Engineer: The target is a GIY-YIG nuclease family protein from Eubacteriales: MVHEKKHGKTIELFLVNGTADSLIIAELSNWNGQAIKIPRIEIASCNREEITQAGVYFLFCKEDDGTDSVYIGEAENVKERLIQHLRDYQADKEKYYWNTAVIFIGNCRC

The starting nanobody, numbered sequentially along its chain, is: EVQLVESGGGLVQAGGSLRLSCVASGITLHNKLLAWYRQPPGNERDWVATIEGRRTAYADSVKGRFTVSRDNAKNTLYLQMNSLEPEDTATYYCWDIVESIWGQGTLVTVSS

Folding the sequences together gives this model.
């Protein structure tokens, strides 16, 4: 008999630099996109094509009063947009602070 | 004409202390995301410490022994290194992470 129709899902995590504290690329077996977790300090030096694609990104922010918030954005080149966030923070044009970005990219036939 | 210039390296006995300086010209360090990296002989550069505003972070191998700080009036980044070990022997670099501006490095040799 065919087994129950419930389907497990496989998540593959690639620790690009060998540690969970650094860049992580995640893929789901039934999804043709990727989720990328990248720390603030690694964005500018990251040369991986995955983060230069169009996508949606989440910035996990901590407010001064200890509350958490999330900034959601989209860009045609996510790396360039994240670098602009960093420069805006340095120029006092942006007040929220985030230590980690999570990026979702889709099928890159774009 | 943007430059970061490290100084303060040298030869020191294990258990000793050194203070490294990184003087900037052509840019202001005030709000920058800055780091110290080190390159042991024959190895890749390893992250040591990061400072951004009042936020600091350290590699586990140096935590409690090294302190990063910045003096905005002198436009200078510092690394205070205490309880030095032979494994700390390396060329130390300061770095503006976002703009990818590196200093020339200063050699620290820790003898046993």
């Amino acid at each position: 008999m065919v087994h129950e129709k419930k389907h497990g899902k496989t998540i593959e995590l690639f620790l690009v630099n060998g540690t969970a504290d650094s860049l992580i690329i995640a893929e789901l077996s039934n999804w043709n996109g990727q989720a990328i977790k990248i720390p603030r300090i690694e964005i500018a030096s990251c040369n991986r094509e995955e983060i230069t694609q169009a996508g949606v990104y989440f910035l996990f922010c901590k407010e001064d009063d200890g509350t958490d918030s999330v900034y959601i954005g989209e860009a045609e080149n996510v790396k360039e947009r994240l670098i602009q966030h960093l420069r805006d923070y340095q120029a006092d044009k942006e007040k929220y602070y985030w230590n980690t970005a999570v990026i979702f990219i889709g099928n890159c036939r774009c | 004409e943007v430059q970061l210039v490290e100084s303060g390296g040298g030869l020191v006995q294990a258990g000793g202390s050194l203070r490294l300086s990184c003087v900037a010209s052509g840019i202001t360090l005030h709000n920058k995301l800055l780091a110290w990296y080190r390159q042991p002989p024959g190895n890749e550069r390893d992250w040591v410490a990061t400072i951004e505003g009042r936020r600091t972070a350290y590699a586990d191998s140096v935590k409690g022994r090294f302190t990063v700080s910045r003096d905005n009036a002198k436009n200078t980044l510092y690394l205070q290194m205490n309880s030095l070990e032979p494994e700390d022997t390396a060329t130390y670099y300061c770095w503006d992470i976002v703009e990818s501006i590196w200093g020339q490095g200063t050699l620290v040799t820790v003898s046993s």

Analyst: All structures here, and every gain, loss or lack of change, are computed rather than measured.

Engineer: In the binder's CDR1, L33 rests against target I41. What does L33R do?

Analyst: It is predicted to destabilize the complex strongly, and no reliable pose emerges. A positive charge probably suits neither the nonpolar I41 nor neighboring target R40.

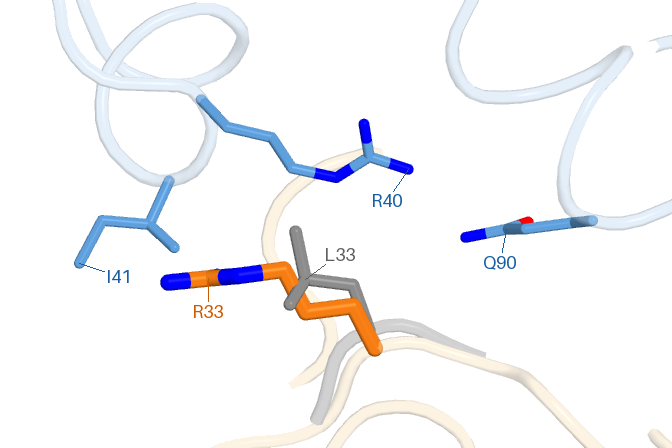
L33R overlaid on the parent's pose near target R40, I41 and Q90, with the old side chain gray, the new one orange and target residues blue. The close-ups each come from a single predicted structure, whose polar contacts are dashed; some don't hold up in repeat predictions, and the text doesn't count them.

Engineer: E52 in CDR2 forms a salt bridge with target R40 and touches target Y89. How about E52W?

Analyst: That is computed to be highly unfavorable, leaving the binder's placement uncertain. Tryptophan adds bulk and cannot pair with the arginine's charge, and either could matter.

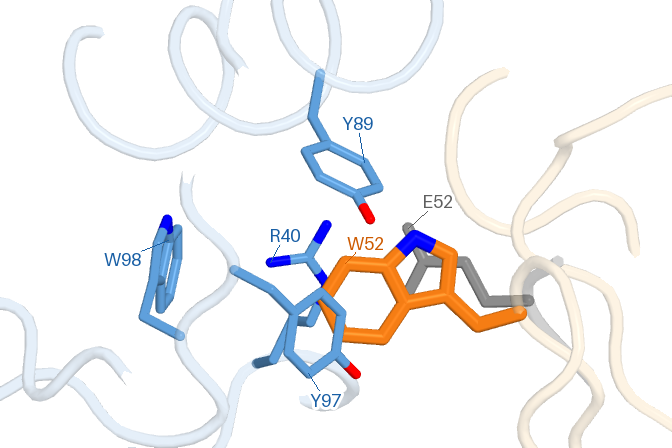
E52W overlaid on the parent's pose near target R40, Y89, Y97 and W98.

Engineer: And L33F, replacing the leucine against target I41?

Analyst: This candidate is computed to be unfavorable. The ring contacts target R40, I41 and L86, but the binder shifts and its E99 loses a salt bridge to target R87. The extra packing apparently does not cover the cost.

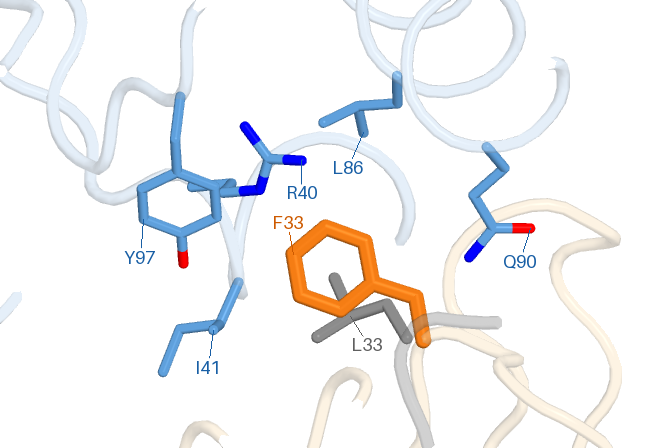
L33F among target R40, I41, L86, Q90 and Y97.

Engineer: V98 in CDR3 lies against target L86. What about V98I?

Analyst: The predicted effect is about neutral, so the parent stays. Isoleucine also reaches target R87 and Q90, with no evident benefit.

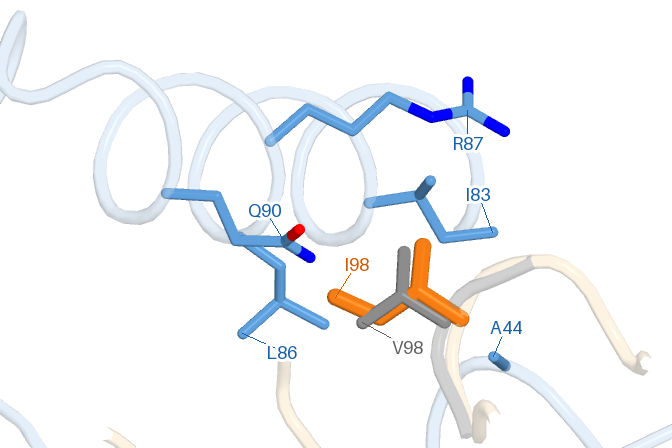
V98I beside target L86, R87 and Q90.

Engineer: What if L33, on target I41, takes the substitution L33Y?

Analyst: L33Y is predicted to stabilize the complex and becomes the parent. Tyrosine contacts target R40, I41, A44, L86 and Q90, hydrogen-bonds to the backbone of R40 and I41, and bonds to Q90 through its own backbone. The pose shifts, bringing binder W47 onto target S45 and binder T50 onto I41, while binder R55 loses its bond to target Y89. Since phenylalanine lacks only the hydroxyl, that group probably makes the difference by anchoring the ring.

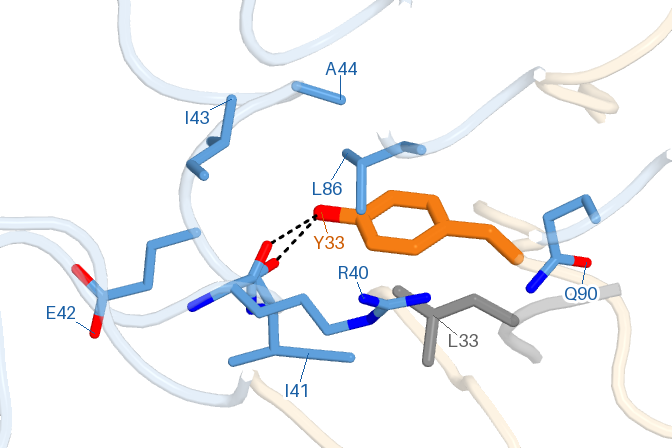
L33Y with target R40, I41, A44, L86 and Q90.

Engineer: In CDR2, T50 now sits on target I41, which binder I51 only grazes. What do T50L and I51V do together?

Analyst: The pair is computed to be very unfavorable, with no dependable pose. Leucine may crowd I41, though the two substitutions cannot be separated.

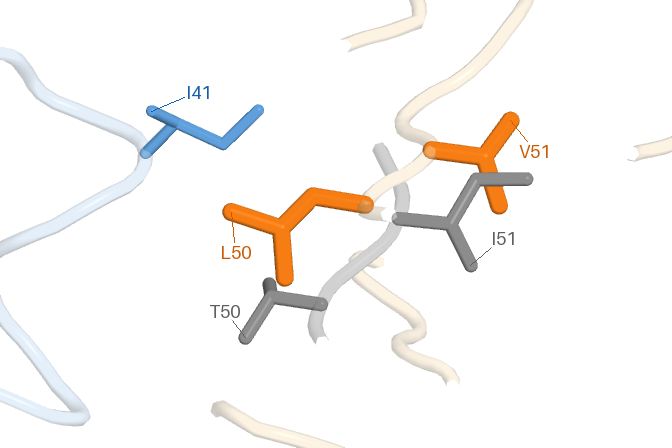
T50L and I51V near target I41.

Engineer: A57 in CDR2 touches target I41, and S100 in CDR3 hydrogen-bonds to target R87. How do A57H and S100H fare?

Analyst: They are predicted to destabilize the complex. In a shifted pose, H57 just brushes target Y97 and H100 lies on target S45. Both old contacts go, as does binder Y33's bond to target R40, suggesting that at least one ring fits poorly.

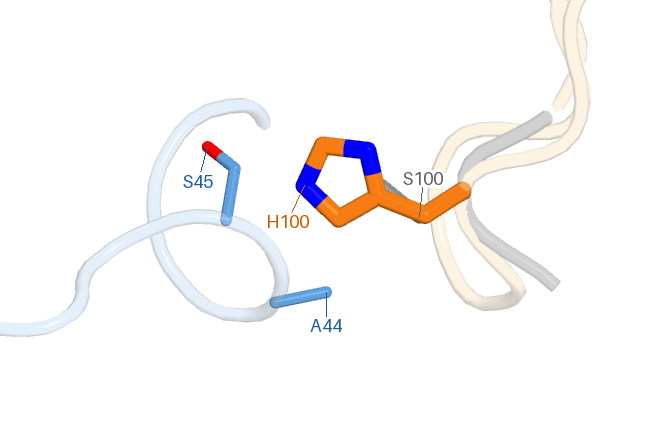
S100H near target A44 and S45, with the parent overlaid on the new pose.

Engineer: Next is T50Y with R55V in CDR2. T50 contacts target I41, while R55 only skims target I41, Y97 and N99.

Analyst: The combination is computed to be strongly unfavorable and gives no trustworthy pose. Tyrosine may be too large at 50, but losing the arginine could also be responsible.

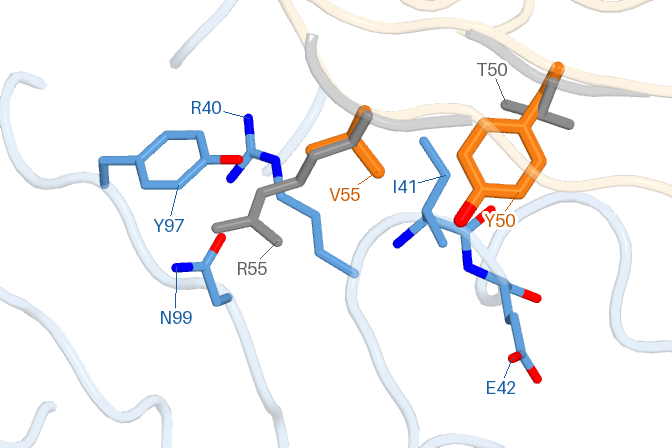
T50Y and R55V overlaid on the parent's pose near target R40, I41, Y97 and N99.

Engineer: In CDR3, I97 touches target I83 and L86 and bonds to target R87 through its backbone, while V98 rests on target Q90. What about I97L with V98L?

Analyst: This is computed to be favorable, and both carry forward in the new parent. L97 keeps the backbone bond and lies against L86 and R87, while L98 covers Q90 and target A91. Binder R55 also gains a hydrogen bond to target Y97. Leucine, which branches farther from the backbone, may fit this helix better, though neither substitution can take the credit alone.

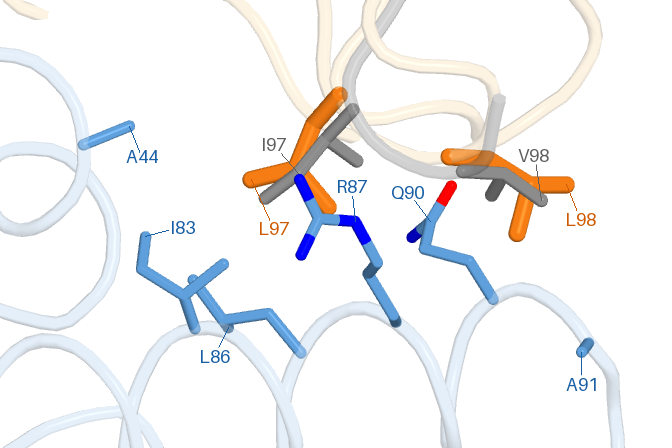
I97L and V98L along target I83, L86, R87, Q90 and A91.

Engineer: K32 in CDR1 makes only glancing contact with target Q90. Does K32R matter?

Analyst: Predicted stability is essentially unchanged, and the parent is kept. Arginine has the same charge and an equally marginal contact.

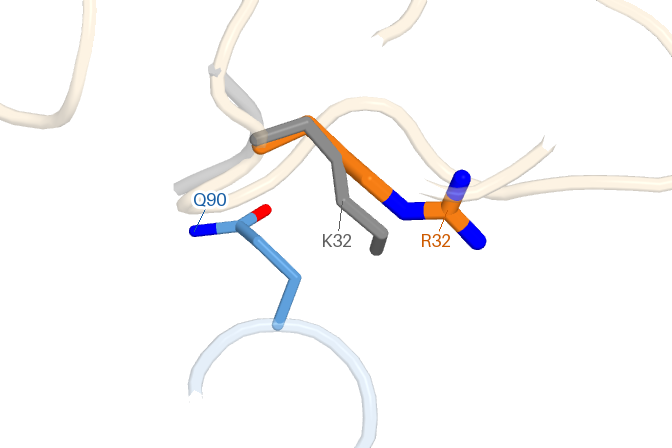
K32R near target Q90.

Engineer: Binder R55 now leans on target Y97 and hydrogen-bonds to it. What happens with R55E?

Analyst: It is predicted to destabilize the complex greatly. Glutamate keeps both interactions and adds target I41, but the pose moves, and binder N31 and Y33 lose their backbone bonds to target Q90. A bond to Y97 alone seems insufficient.

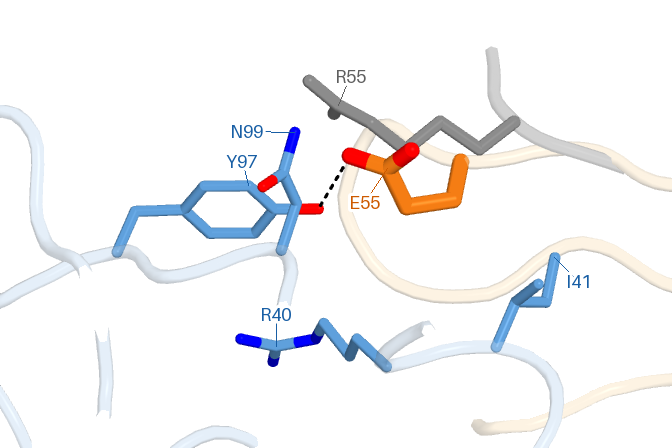
R55E with target R40, I41, Y97 and N99.

Engineer: And R55F, putting a ring in place of that arginine on target Y97?

Analyst: The result is computed to be very unfavorable. Phenylalanine hardly reaches target I41 or Y97, and binder N31 and E52 lose their bonds to target Q90. The site may need arginine's flexible reach and polar tip.

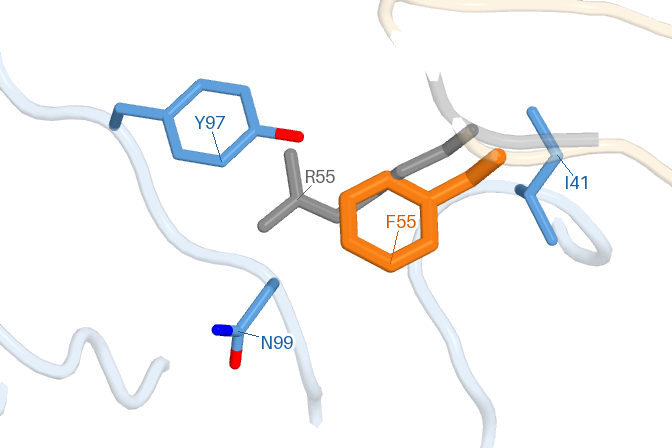
R55F near target I41, Y97 and N99.

Engineer: Y33 spans target R40, I41, A44 and L86, and L98 covers target Q90 and A91. What about Y33N with L98F?

Analyst: Together they are predicted to destabilize the complex severely. N33 retains only the backbone bond to Q90, while F98 contacts target R87, Q90 and A91. Losing the tyrosine anchor is the likelier cause, although it is not isolated here.

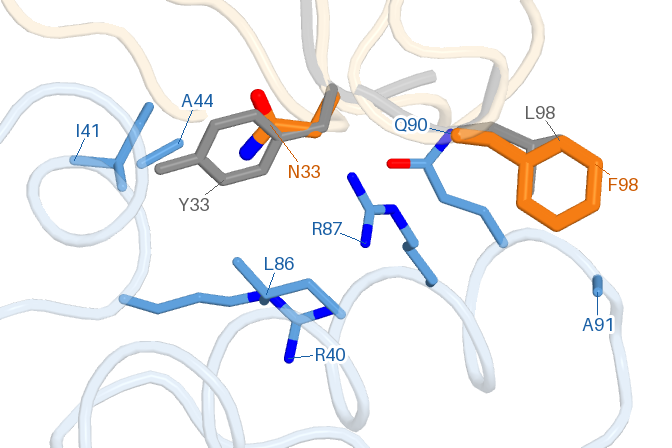
Y33N and L98F with target R40, I41, A44, L86, R87, Q90 and A91.

Engineer: How about T50Y with I51R, where T50 meets target I41 and I51 scarcely does?

Analyst: That candidate is computed to be highly unfavorable. The binder moves, Y50 only grazes target Y97, R51 finds no lasting partner, and binder Y33 loses hold of target R40. Crowding at 50 is plausible, as is disruption of CDR2 by the new charge.

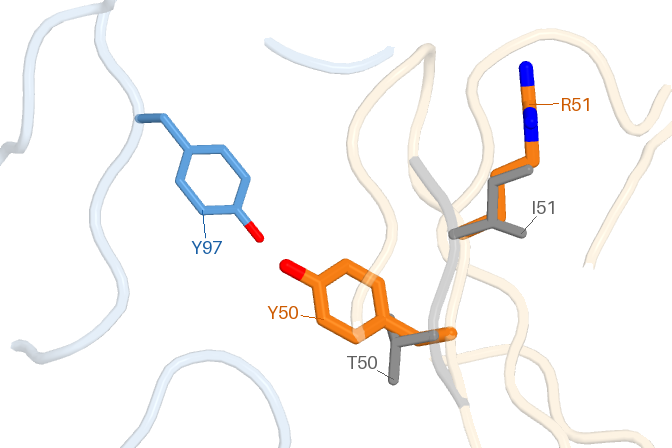
T50Y and I51R near target Y97, with the parent overlaid on the new pose.

Engineer: Consider T50V with W95Y. T50 lies on target I41, and W95 in CDR3 on target A44.

Analyst: They are predicted to destabilize the complex markedly. V50 still touches I41, but Y95 has no steady contact, and a shift brings binder D60 near the like charge of target D21. The smaller ring or the missing threonine hydroxyl could be the cause.

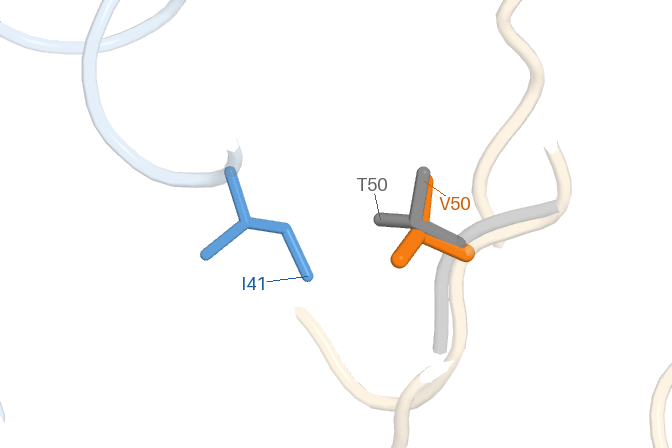
T50V beside target I41, with the parent overlaid on the new pose.

Engineer: What does R55T do to the arginine's hold on target Y97?

Analyst: It is computed to be strongly unfavorable. Threonine bonds to Y97 and touches target I41, but the pose changes and binder N31 and Y33 lose their backbone bonds to target Q90. As with glutamate, a shorter side chain may reach Y97 only at CDR1's expense.

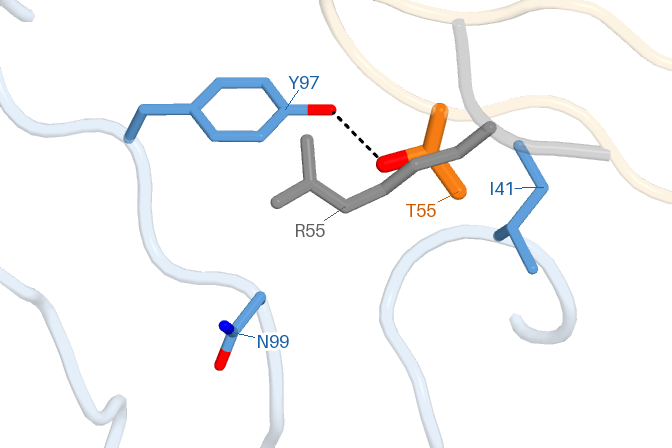
R55T with target I41, Y97 and N99.

Engineer: And T50F with R55F, replacing the contacts to target I41 and Y97?

Analyst: These are predicted to destabilize the complex sharply, and no credible pose remains. R55F is already costly alone, so the share due to T50F is unclear.

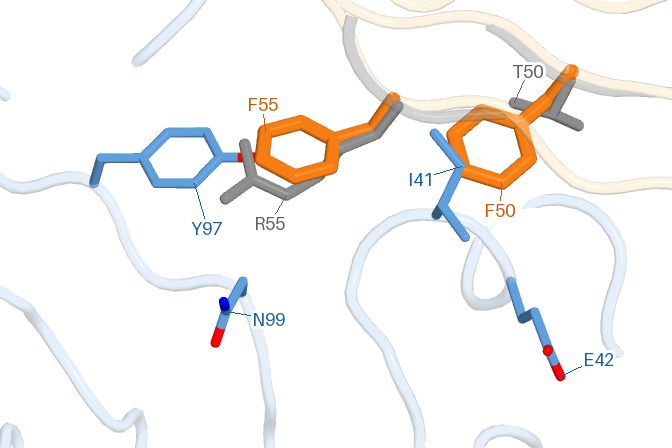
T50F and R55F overlaid on the parent's pose near target I41, E42, Y97 and N99.

Engineer: What of R55Y with L98V, given that R55 bonds to target Y97 and L98 covers target Q90 and A91?

Analyst: The pair is computed to be unfavorable. Y55 makes only faint contact with target I41 and Y97, and V98 keeps Q90 but loses A91. Both losses may contribute.

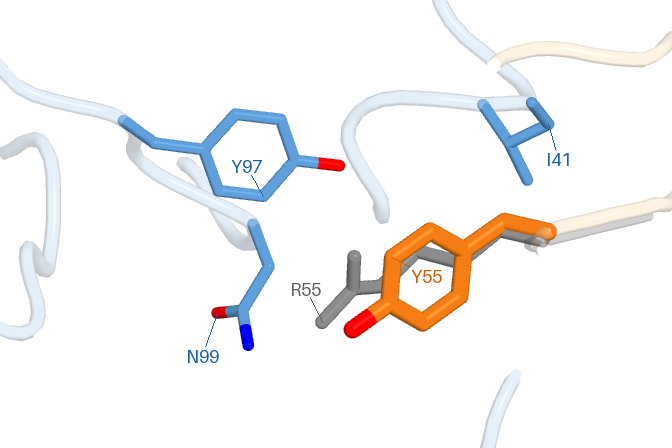
R55Y near target I41, Y97 and N99.

Engineer: Which design comes out best?

Analyst: The one carrying L33Y, I97L and V98L. It is predicted to stabilize the complex far more than the start, with moderate confidence in the modelled interface: EVQLVESGGGLVQAGGSLRLSCVASGITLHNKYLAWYRQPPGNERDWVATIEGRRTAYADSVKGRFTVSRDNAKNTLYLQMNSLEPEDTATYYCWDLLESIWGQGTLVTVSS

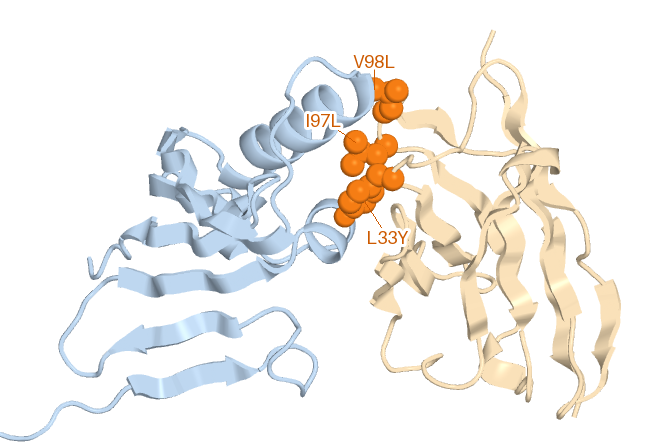
The final complex, with the target pale blue, the binder pale orange and the side chains that differ from the start as orange spheres.

Engineer: So what does this target want from a binder?

Analyst: The predictions favor tyrosine at binder 33, with its ring among target R40, I41, A44 and L86 and its hydroxyl able to reach the backbone. They favor leucines at 97 and 98, as a pair, along the target helix from L86 to A91. They also favor keeping E52 paired with target R40, R55 on target Y97, and the CDR1 backbone bonded to target Q90.

With less certainty, since these change only in pairs, they favor small residues at 50 and 57 beside target I41, tryptophan at 95 on target A44, and serine at 100 bonding to target R87. They argue against arginine or phenylalanine at 33, tryptophan at 52, bulk at 50, and shorter or aromatic residues at 55. Added contacts seem to help little when they cost the binder its existing polar anchors.